A lone glutamate sits in a loop between helices, at the edge of a surface made largely of alanines. This site belongs to an XRE family transcriptional regulator from Beijerinckiaceae, and the binder is a nanobody. All structures and changes in binding described here are computed, and none has been checked by measurement.

Target sequence: MTAEQLRAARAMLRMEQSALAAASGVSVETVKRLERMQGHLSETRVATIKALRDALEAAGVEFLGENGGGVGVRLKVRSEAVADLTRRIEALQADMTPEPSNEKPSPRKAMKQLRRARDQNELTDLKNRRATSRREASK

Starting nanobody: DVQLQESGGGLVQAGGSLRLSCAASGSISRFVILGWWRQAPGKEREFVARIFNSDNTALADSVKGRFTISIDSAENTLALQMNRLKPEDTAVYYCFAARRRSYWGQGTQVTVSS

Computed backbone of the complex, before any changes:
């Protein structure tokens, strides 16, 4: 892994250095130091490089170094896992504002209706993404 | 803003078990990365465990085989199951959650007596 790959991967994820440090178990000072370097991180401990790489790959990055086109990074094109989308759908359903009933028209009722409509739209989007992921997984 | 609150800390004898929980404001599934760090007196914070989507977990070598990290969707919490506790595990345990930024709880004290 090169310092350029490290910087690019974190930038693609829009992840702050402190968030990468937290996720990888590497100090933020180490992340900052490695990102100031150039080229291969050959003088860095293998365990440190593995921790950073594993965290970035788990977050959705693929490291490119074996394809003959030079080193690089890309985002994985795979959709979110069905289990993750199911978890998000269930969490949203549990948090959704109850549908207003028997309430007289009021600004408060109108705001509840708008919020419920937004939540319902998000729920529909998550279900569609899950259906897409299920189709991809069956290929 | 995201607020995180740890619970389940306390005093336990060596060899015992504790289960820590971390609750977030709103749905915990909004975060890509969740985990735990700890800080013993006079020491820097050290990594304990993290979990990504789809059960991709990593634990510090010092706790592998003894600690388990998990997400409890029914309770909307992150959990850390700590078994076979040692005096060296005595620390304040901090929950974190991350997407672009990292967010941290206030910590819960775990004390393991010999």
């Amino acid at each position: 892994m090169t310092a350029e790959q490290l910087r690019a991967a974190r930038a693609m994820l829009r992840m702050e250095q402190s968030a990468l440090a937290a996720a990888s178990g590497v100090s933020v000072e180490t992340v900052k130091r490695l990102e100031r370097m150039q080229g291969h991180l050959s003088e860095t401990r293998v365990a440190t490089i593995k921790a950073l790489r594993d965290a970035l790959e788990a977050a959705g990055v693929e490291f490119l170094g074996e394809n003959g086109g030079g080193v690089g990074v890309r985002l994985k094109v795979r959709s979110e896992a069905v289990a993750d989308l199911t978890r998000r759908i269930e969490a949203l359903q549990a948090d959704m504002t109850p549908e207003p009933s028997n309430e007289k028209p009021s600004p408060r009722k109108a705001m509840k209706q708008l919020r419920r409509a937004r939540d319902q739209n998000e729920l529909t989007d998550l279900k569609n993404r899950r259906a897409t992921s299920r189709r991809e997984a069956s290929k | 803003d995201v607020q995180l609150q740890e619970s389940g800390g306390g005093l336990v004898q060596a060899g015992g078990s504790l289960r820590l929980s971390c609750a977030a404001s709103g749905s915990i599934s909004r975060f890509v990365i969740l985990g735990w760090w700890r800080q013993a007196p006079g020491k820097e914070r050290e990594f304990v465990a993290r979990i990504f989507n789809s059960d991709n977990t990593a634990l510090a070598d010092s706790v592998k085989g003894r600690f388990t990290i998990s997400i409890d969707s029914a309770e909307n919490t992150l959990a850390l199951q700590m078994n076979r506790l040692k005096p060296e595990d005595t620390a304040v345990y901090y929950c974190f959650a991350a997407r672009r930024r990292s967010y941290w709880g206030q910590g819960t004290q775990v004390t393991v007596s010999s």

Numbering runs sequentially along each chain rather than following an antibody scheme. Every substitution is made in the nanobody, and each step is compared with the baseline, the best design so far.

At the start, the nanobody's Ile33, Trp37, Phe47, Arg50, Phe96 and Trp104 cover the target's Ala22, Ala23 and Gly25. Phe52 in CDR2 extends to the target's Ala55, Ala58 and Ala59, while Arg100 and Arg101 in CDR3 meet that glutamate, Glu16.

Step 1. Is modelled binding lower or higher with glutamine in place of Asn56 and glutamate in place of Phe96?

Prediction: Much lower. In the baseline, Asn56 in CDR2 grazes the target's Ala58, and Phe96 in CDR3 rests on Ala22 and Ala23. The variant finds no reliable placement. Burying a charge against alanine methyl groups is a plausible cause, though the two substitutions cannot be separated.

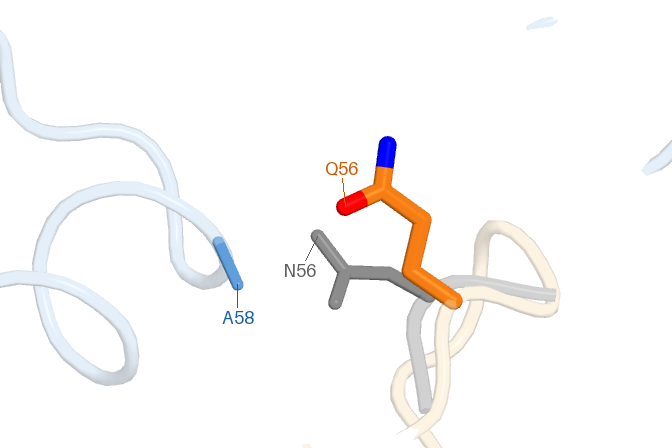
Glutamine in place of Asn56 near the target's Ala58, overlaid on the baseline, with the old side chain gray, the new one orange and target residues blue. Throughout, dashed lines are the polar contacts of just the one model drawn; the description keeps to bonds found in a majority of the models.

Step 2. Rank a variant with tryptophan in place of Arg50 and histidine in place of Phe52 against the baseline: which is expected to bind more strongly?

Prediction: The baseline, by far. Both positions lie in CDR2, where Arg50 hydrogen-bonds to the backbone of the target's Ala23 and Phe52 covers alanines on two helices. The variant does not dock convincingly, perhaps because tryptophan cannot reproduce that bond and histidine is more polar than this patch suits.

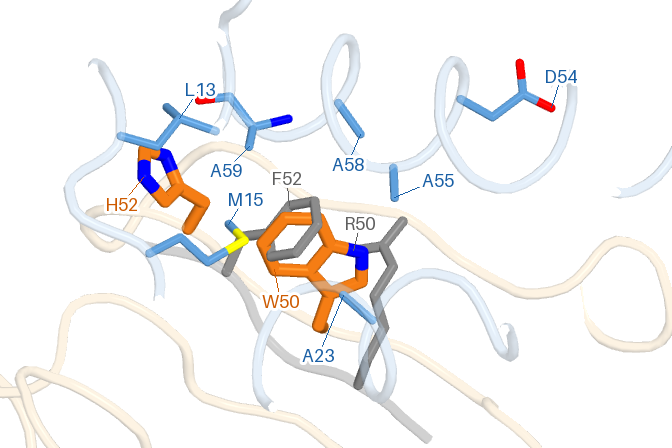
Trp50 and His52 with target residues including Ala23, Ala55, Ala58 and Ala59.

Step 3. Does tryptophan in place of Arg50, together with methionine in place of Phe52, help or hurt computed binding?

Prediction: It hurts badly. Methionine keeps position 52 nonpolar, yet again no dependable complex forms. Suspicion falls on the shared tryptophan and the loss of arginine's bond to the target's Ala23, although position 50 has not changed alone.

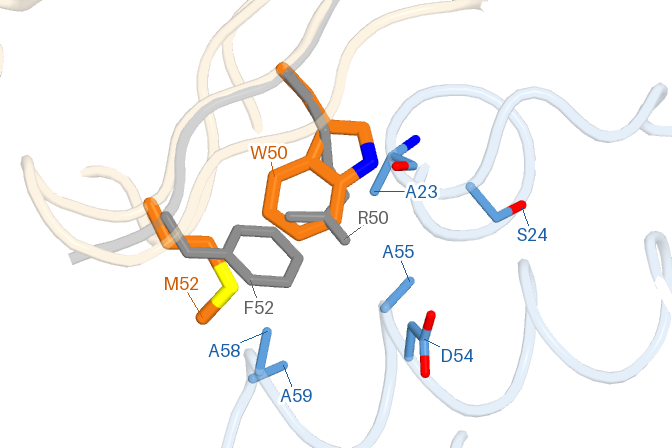
Trp50 and Met52, overlaid on the baseline, near the target's Ala23, Ala55, Ala58 and Ala59.

Step 4. What happens to predicted binding with tyrosine in place of Asn53?

Prediction: It likely goes up, and Tyr53 joins the baseline. Asn53 in CDR2 only brushes the target's Asp84 and Arg87, and the tyrosine has no consistent partner on the target, so the contacts do not explain the gain.

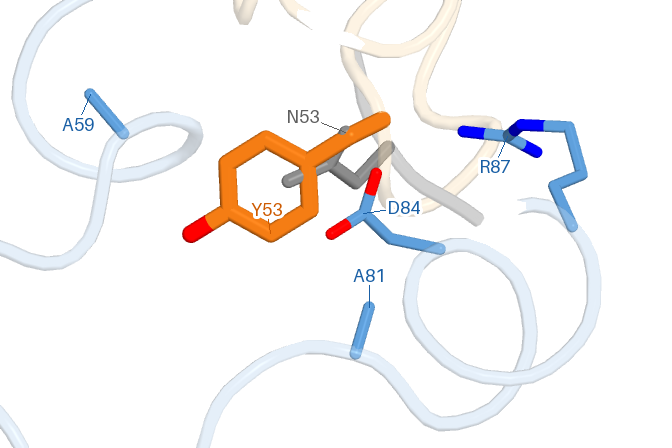
Tyrosine in place of Asn53, with the target's Ala59, Asp84 and Arg87.

Step 5. With asparagine in place of Arg50 and valine in place of Phe52, is the modelled binder stronger or weaker than the baseline?

Prediction: Far weaker. Both side chains shrink, and the variant has no trustworthy docking position. Asparagine may be too short to reach the backbone of the target's Ala23, and valine may leave Ala55, Ala58 and Ala59 poorly covered.

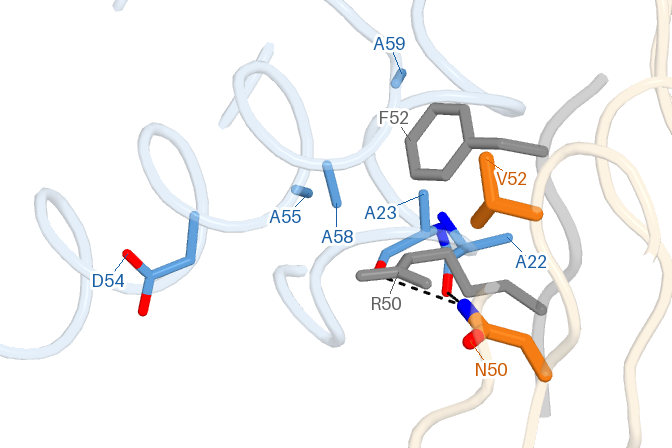
Asn50 and Val52 with target residues including Ala23, Ala55, Ala58 and Ala59.

Step 6. Are isoleucine in place of Arg101 and tyrosine in place of Ser102 tolerated without loss of predicted affinity?

Prediction: No, much is lost. In the baseline's CDR3, Arg101 lies against the target's Glu16 and the small Ser102 against Ala19. The variant's placement is uncertain. Removing a positive charge beside the glutamate could be responsible, as could crowding the helix with a large ring.

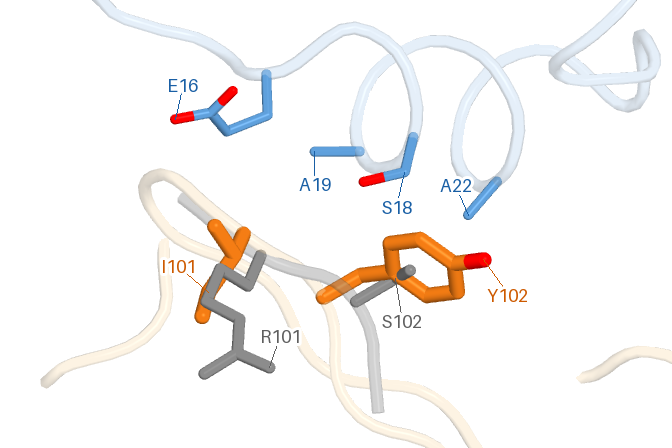
Ile101 and Tyr102 with the target's Glu16, Ser18, Ala19 and Ala22.

Step 7. Is computed binding lower or higher with tyrosine in place of Phe52?

Prediction: Lower. Tyrosine keeps the contacts with the target's Ala55, Ala58 and Ala59 and adds a hydrogen bond to the backbone of Ala55, but the nanobody sits differently. Making room for the hydroxyl may cost more than the bond repays.

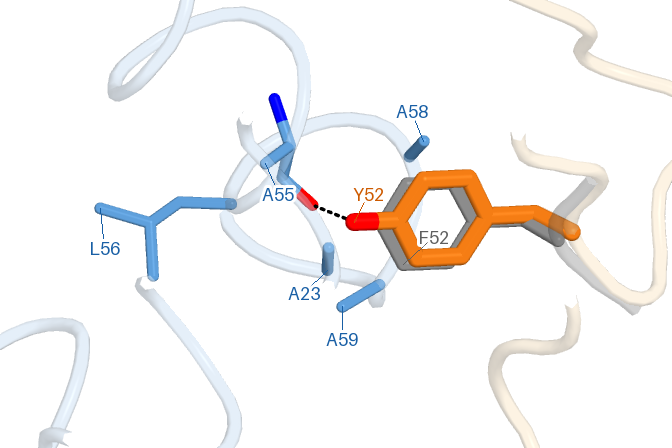
Tyrosine in place of Phe52 near the target's Ala55, Ala58 and Ala59, with the baseline overlaid on the new arrangement.

Step 8. Which is expected to bind more strongly, the baseline or a variant with leucine in place of Phe96 and tryptophan in place of Arg100?

Prediction: The baseline, by a wide margin. The variant yields no credible complex. Arg100 bonds to the target's Glu16 backbone to backbone, which tryptophan could in principle also do. Its bulk may interfere, or leucine may cover Ala22 and Ala23 less well than a flat ring.

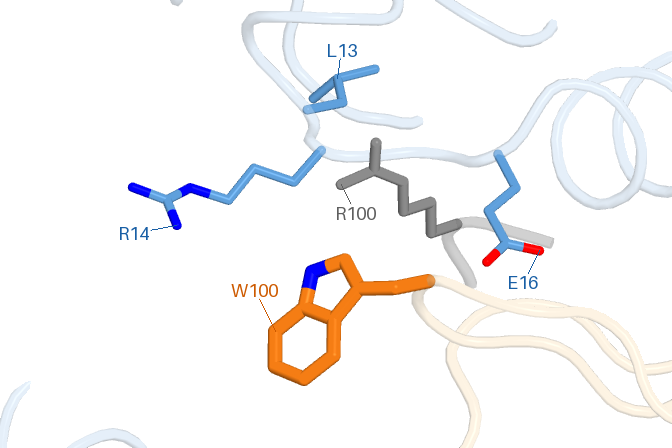
Tryptophan in place of Arg100, with the target's Leu13, Arg14 and Glu16.

Step 9. Do valine in place of Ser29 and proline in place of Phe96 help or hurt modelled binding?

Prediction: They hurt severely, leaving no settled binding position. Ser29 in CDR1 only skims the target's Arg88, so proline is the likelier cause. It removes the ring over Ala22 and Ala23 and may distort the base of CDR3.

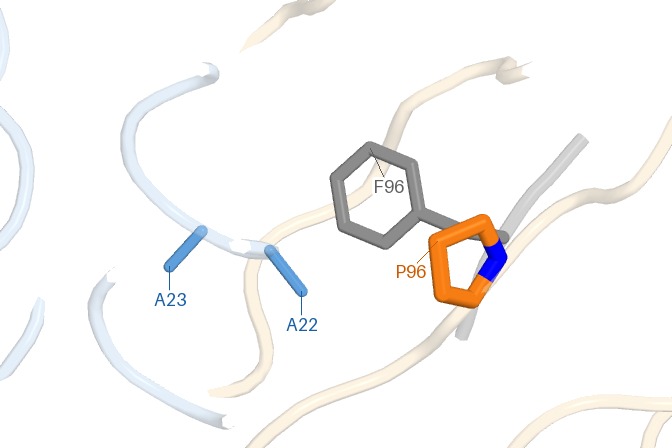
Proline in place of Phe96, with the target's Ala22 and Ala23.

Step 10. What happens to predicted binding with isoleucine in place of Arg99 and valine in place of Ser102?

Prediction: It likely rises, and both CDR3 substitutions are carried forward. Arg99 hardly reaches the target's Met15, whereas Ile99 leans on Ala91. Val102 keeps serine's contact with the target's Ala19 and adds Ser18, as a compact nonpolar group might on a shallow surface.

The nanobody also repositions: Tyr53 meets the target's Arg87, and Arg100 and Arg101 form salt bridges with its Asp119 and Asp95, respectively. No single change can take the credit.

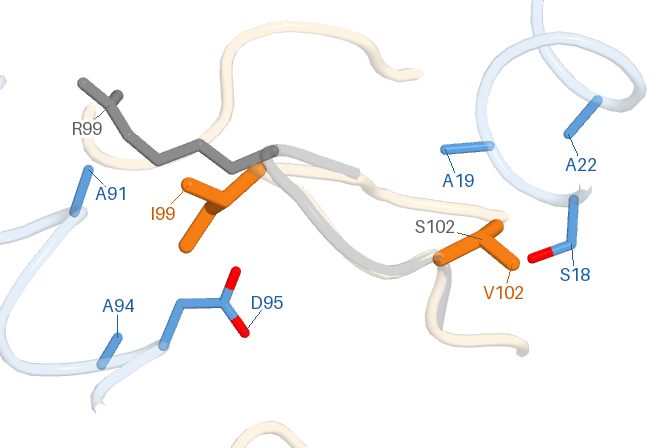
Ile99 and Val102 near the target's Ser18, Ala19 and Ala91, with the previous baseline overlaid on the new arrangement.

Step 11. Do aspartate in place of Ser29 and isoleucine in place of Phe52 make a stronger or a weaker binder in the model?

Prediction: A stronger one, which becomes the baseline. Ser29 grazes the target's Arg87, while Asp29 makes no lasting contact. Phe52 by now touches only Ala58 and Ala59, and Ile52 recovers Ala55 as well. That fit may explain the gain, though it is not isolated.

The nanobody moves again, taking Tyr53 from the target's Arg87 to Ala59. The Ile99 contact with Ala91 and the Arg101 bridge to Asp95 disappear, suggesting that neither is essential.

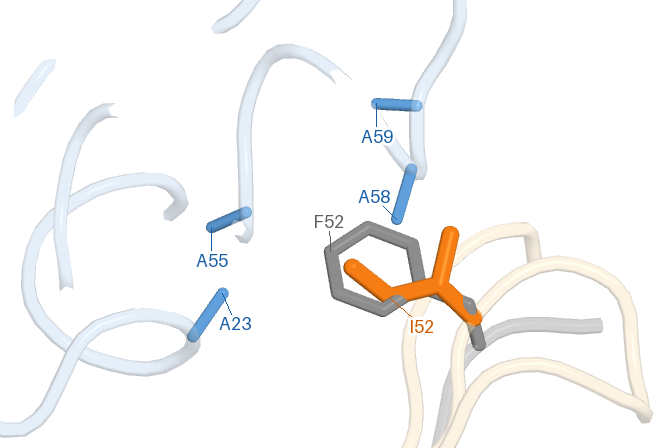
Isoleucine in place of Phe52, with the target's Ala23, Ala55, Ala58 and Ala59.

Step 12. Are tryptophan in place of Tyr53 and glutamate in place of Arg100 tolerated without loss of computed affinity?

Prediction: Yes, it is about unchanged, and the baseline stays. Trp53 still touches the target's Ala59, adds a hydrogen bond to its backbone, and reaches Val82 and Arg134. Glu100 turns a like-charge encounter with the target's Arg14 into a salt bridge and keeps the backbone bond to Glu16. These additions bring no net gain, possibly because water competes for polar partners at the rim.

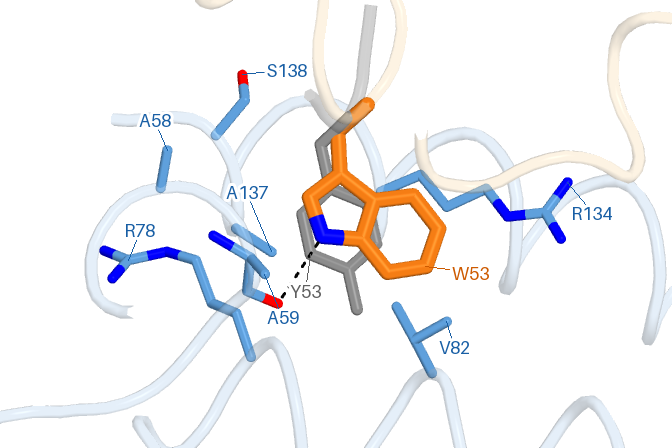
Tryptophan in place of Tyr53, with target residues including Ala59, Val82 and Arg134.

Step 13. Is modelled binding lower or higher with leucine in place of Ile52?

Prediction: Lower. Isoleucine spans the target's Ala55, Ala58 and Ala59, but leucine retains only Ala58. The two are isomers, so shape probably decides: branching close to the backbone seems to fit these alanines better.

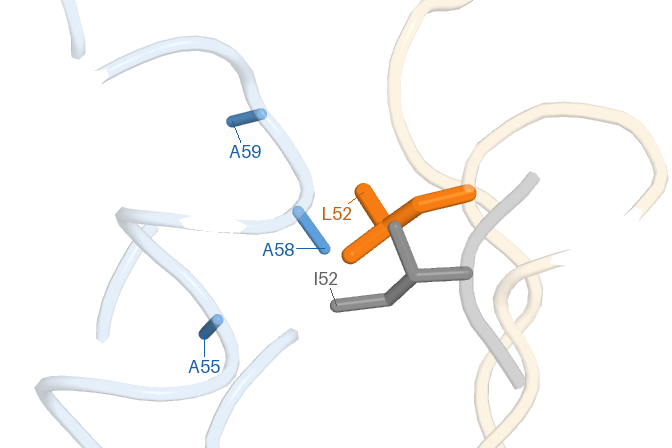
Leucine in place of Ile52, with the target's Ala55, Ala58 and Ala59.

Step 14. Rank a variant with glutamate in place of Tyr53 and tyrosine in place of Arg100 against the baseline: which has the stronger predicted binding?

Prediction: Neither; they look equivalent, and the baseline is kept. Glu53 trades tyrosine's contact with the target's Ala59 for a faint touch on Ala58 and Ala59. Tyr100 lies along the target's Arg14, removing the like-charge pairing and preserving the backbone bond to Glu16. Both positions seem permissive, although opposing effects could be cancelling.

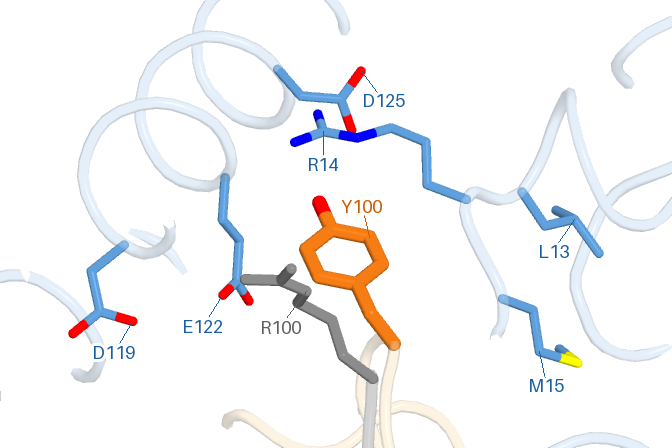
Tyrosine in place of Arg100, with target residues including Leu13, Arg14 and Met15.

Step 15. Do methionine in place of Phe96 and lysine in place of Arg101 help or hurt computed binding?

Prediction: They hurt. Lysine preserves both the positive charge and the contact with the target's Glu16. Methionine holds Ala22 but loses Ala23, making the missing ring the likelier, though unproven, cause.

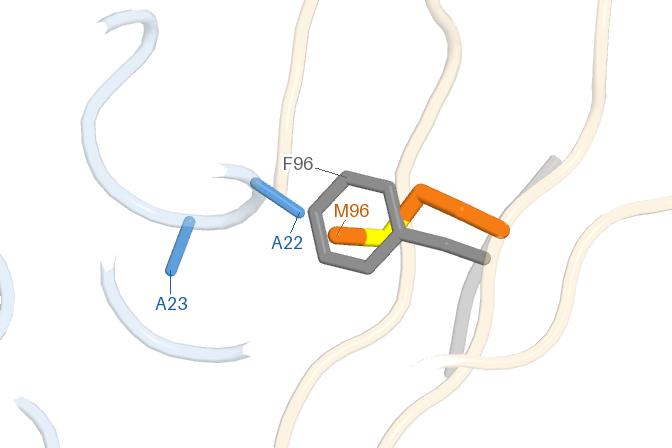
Methionine in place of Phe96, with the target's Ala22 and Ala23.

The best design overall comes from step 11 and carries Asp29, Ile52, Tyr53, Ile99 and Val102. It is predicted to bind far better than the starting nanobody, with a confidently modelled interface.

Final nanobody: DVQLQESGGGLVQAGGSLRLSCAASGSIDRFVILGWWRQAPGKEREFVARIIYSDNTALADSVKGRFTISIDSAENTLALQMNRLKPEDTAVYYCFAAIRRVYWGQGTQVTVSS

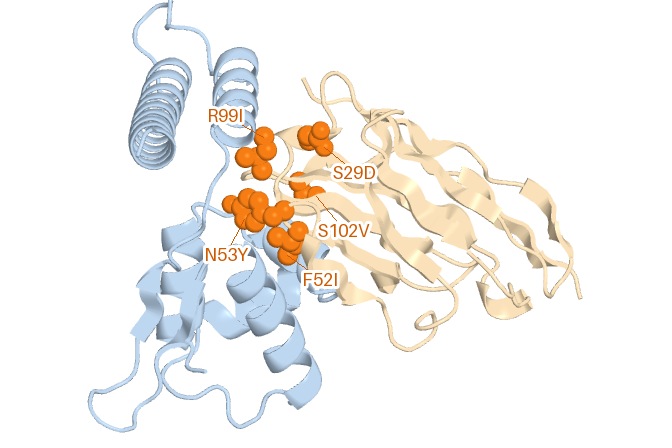
The final complex, with the target pale blue, the nanobody pale orange and side chains that differ from the start as orange spheres.

For this target, the predictions favor close nonpolar cover of the alanines, anchored by hydrogen bonds to the target's backbone. The nanobody's Ile33, Trp37, Phe47, Arg50, Phe96 and Trp104 form the core around the target's Ala22, Ala23 and Gly25, with Trp37 bonding to Ala22 and Arg50 to Ala23. Every variant that replaces Arg50 or Phe96 fares worse, although each also carries a second substitution.

Around that core, the predictions favor isoleucine at nanobody position 52 for the target's Ala55, Ala58 and Ala59, a compact valine at 102 for Ser18 and Ala19, and arginine retained at 101 beside Glu16. Position 100 bonds through its backbone and appears to accept varied side chains, as does position 53 in the final setting. They argue against tyrosine or leucine at 52, against giving up the ring at 96 or the arginine at 50, and against assuming that an extra hydrogen bond or salt bridge improves a design.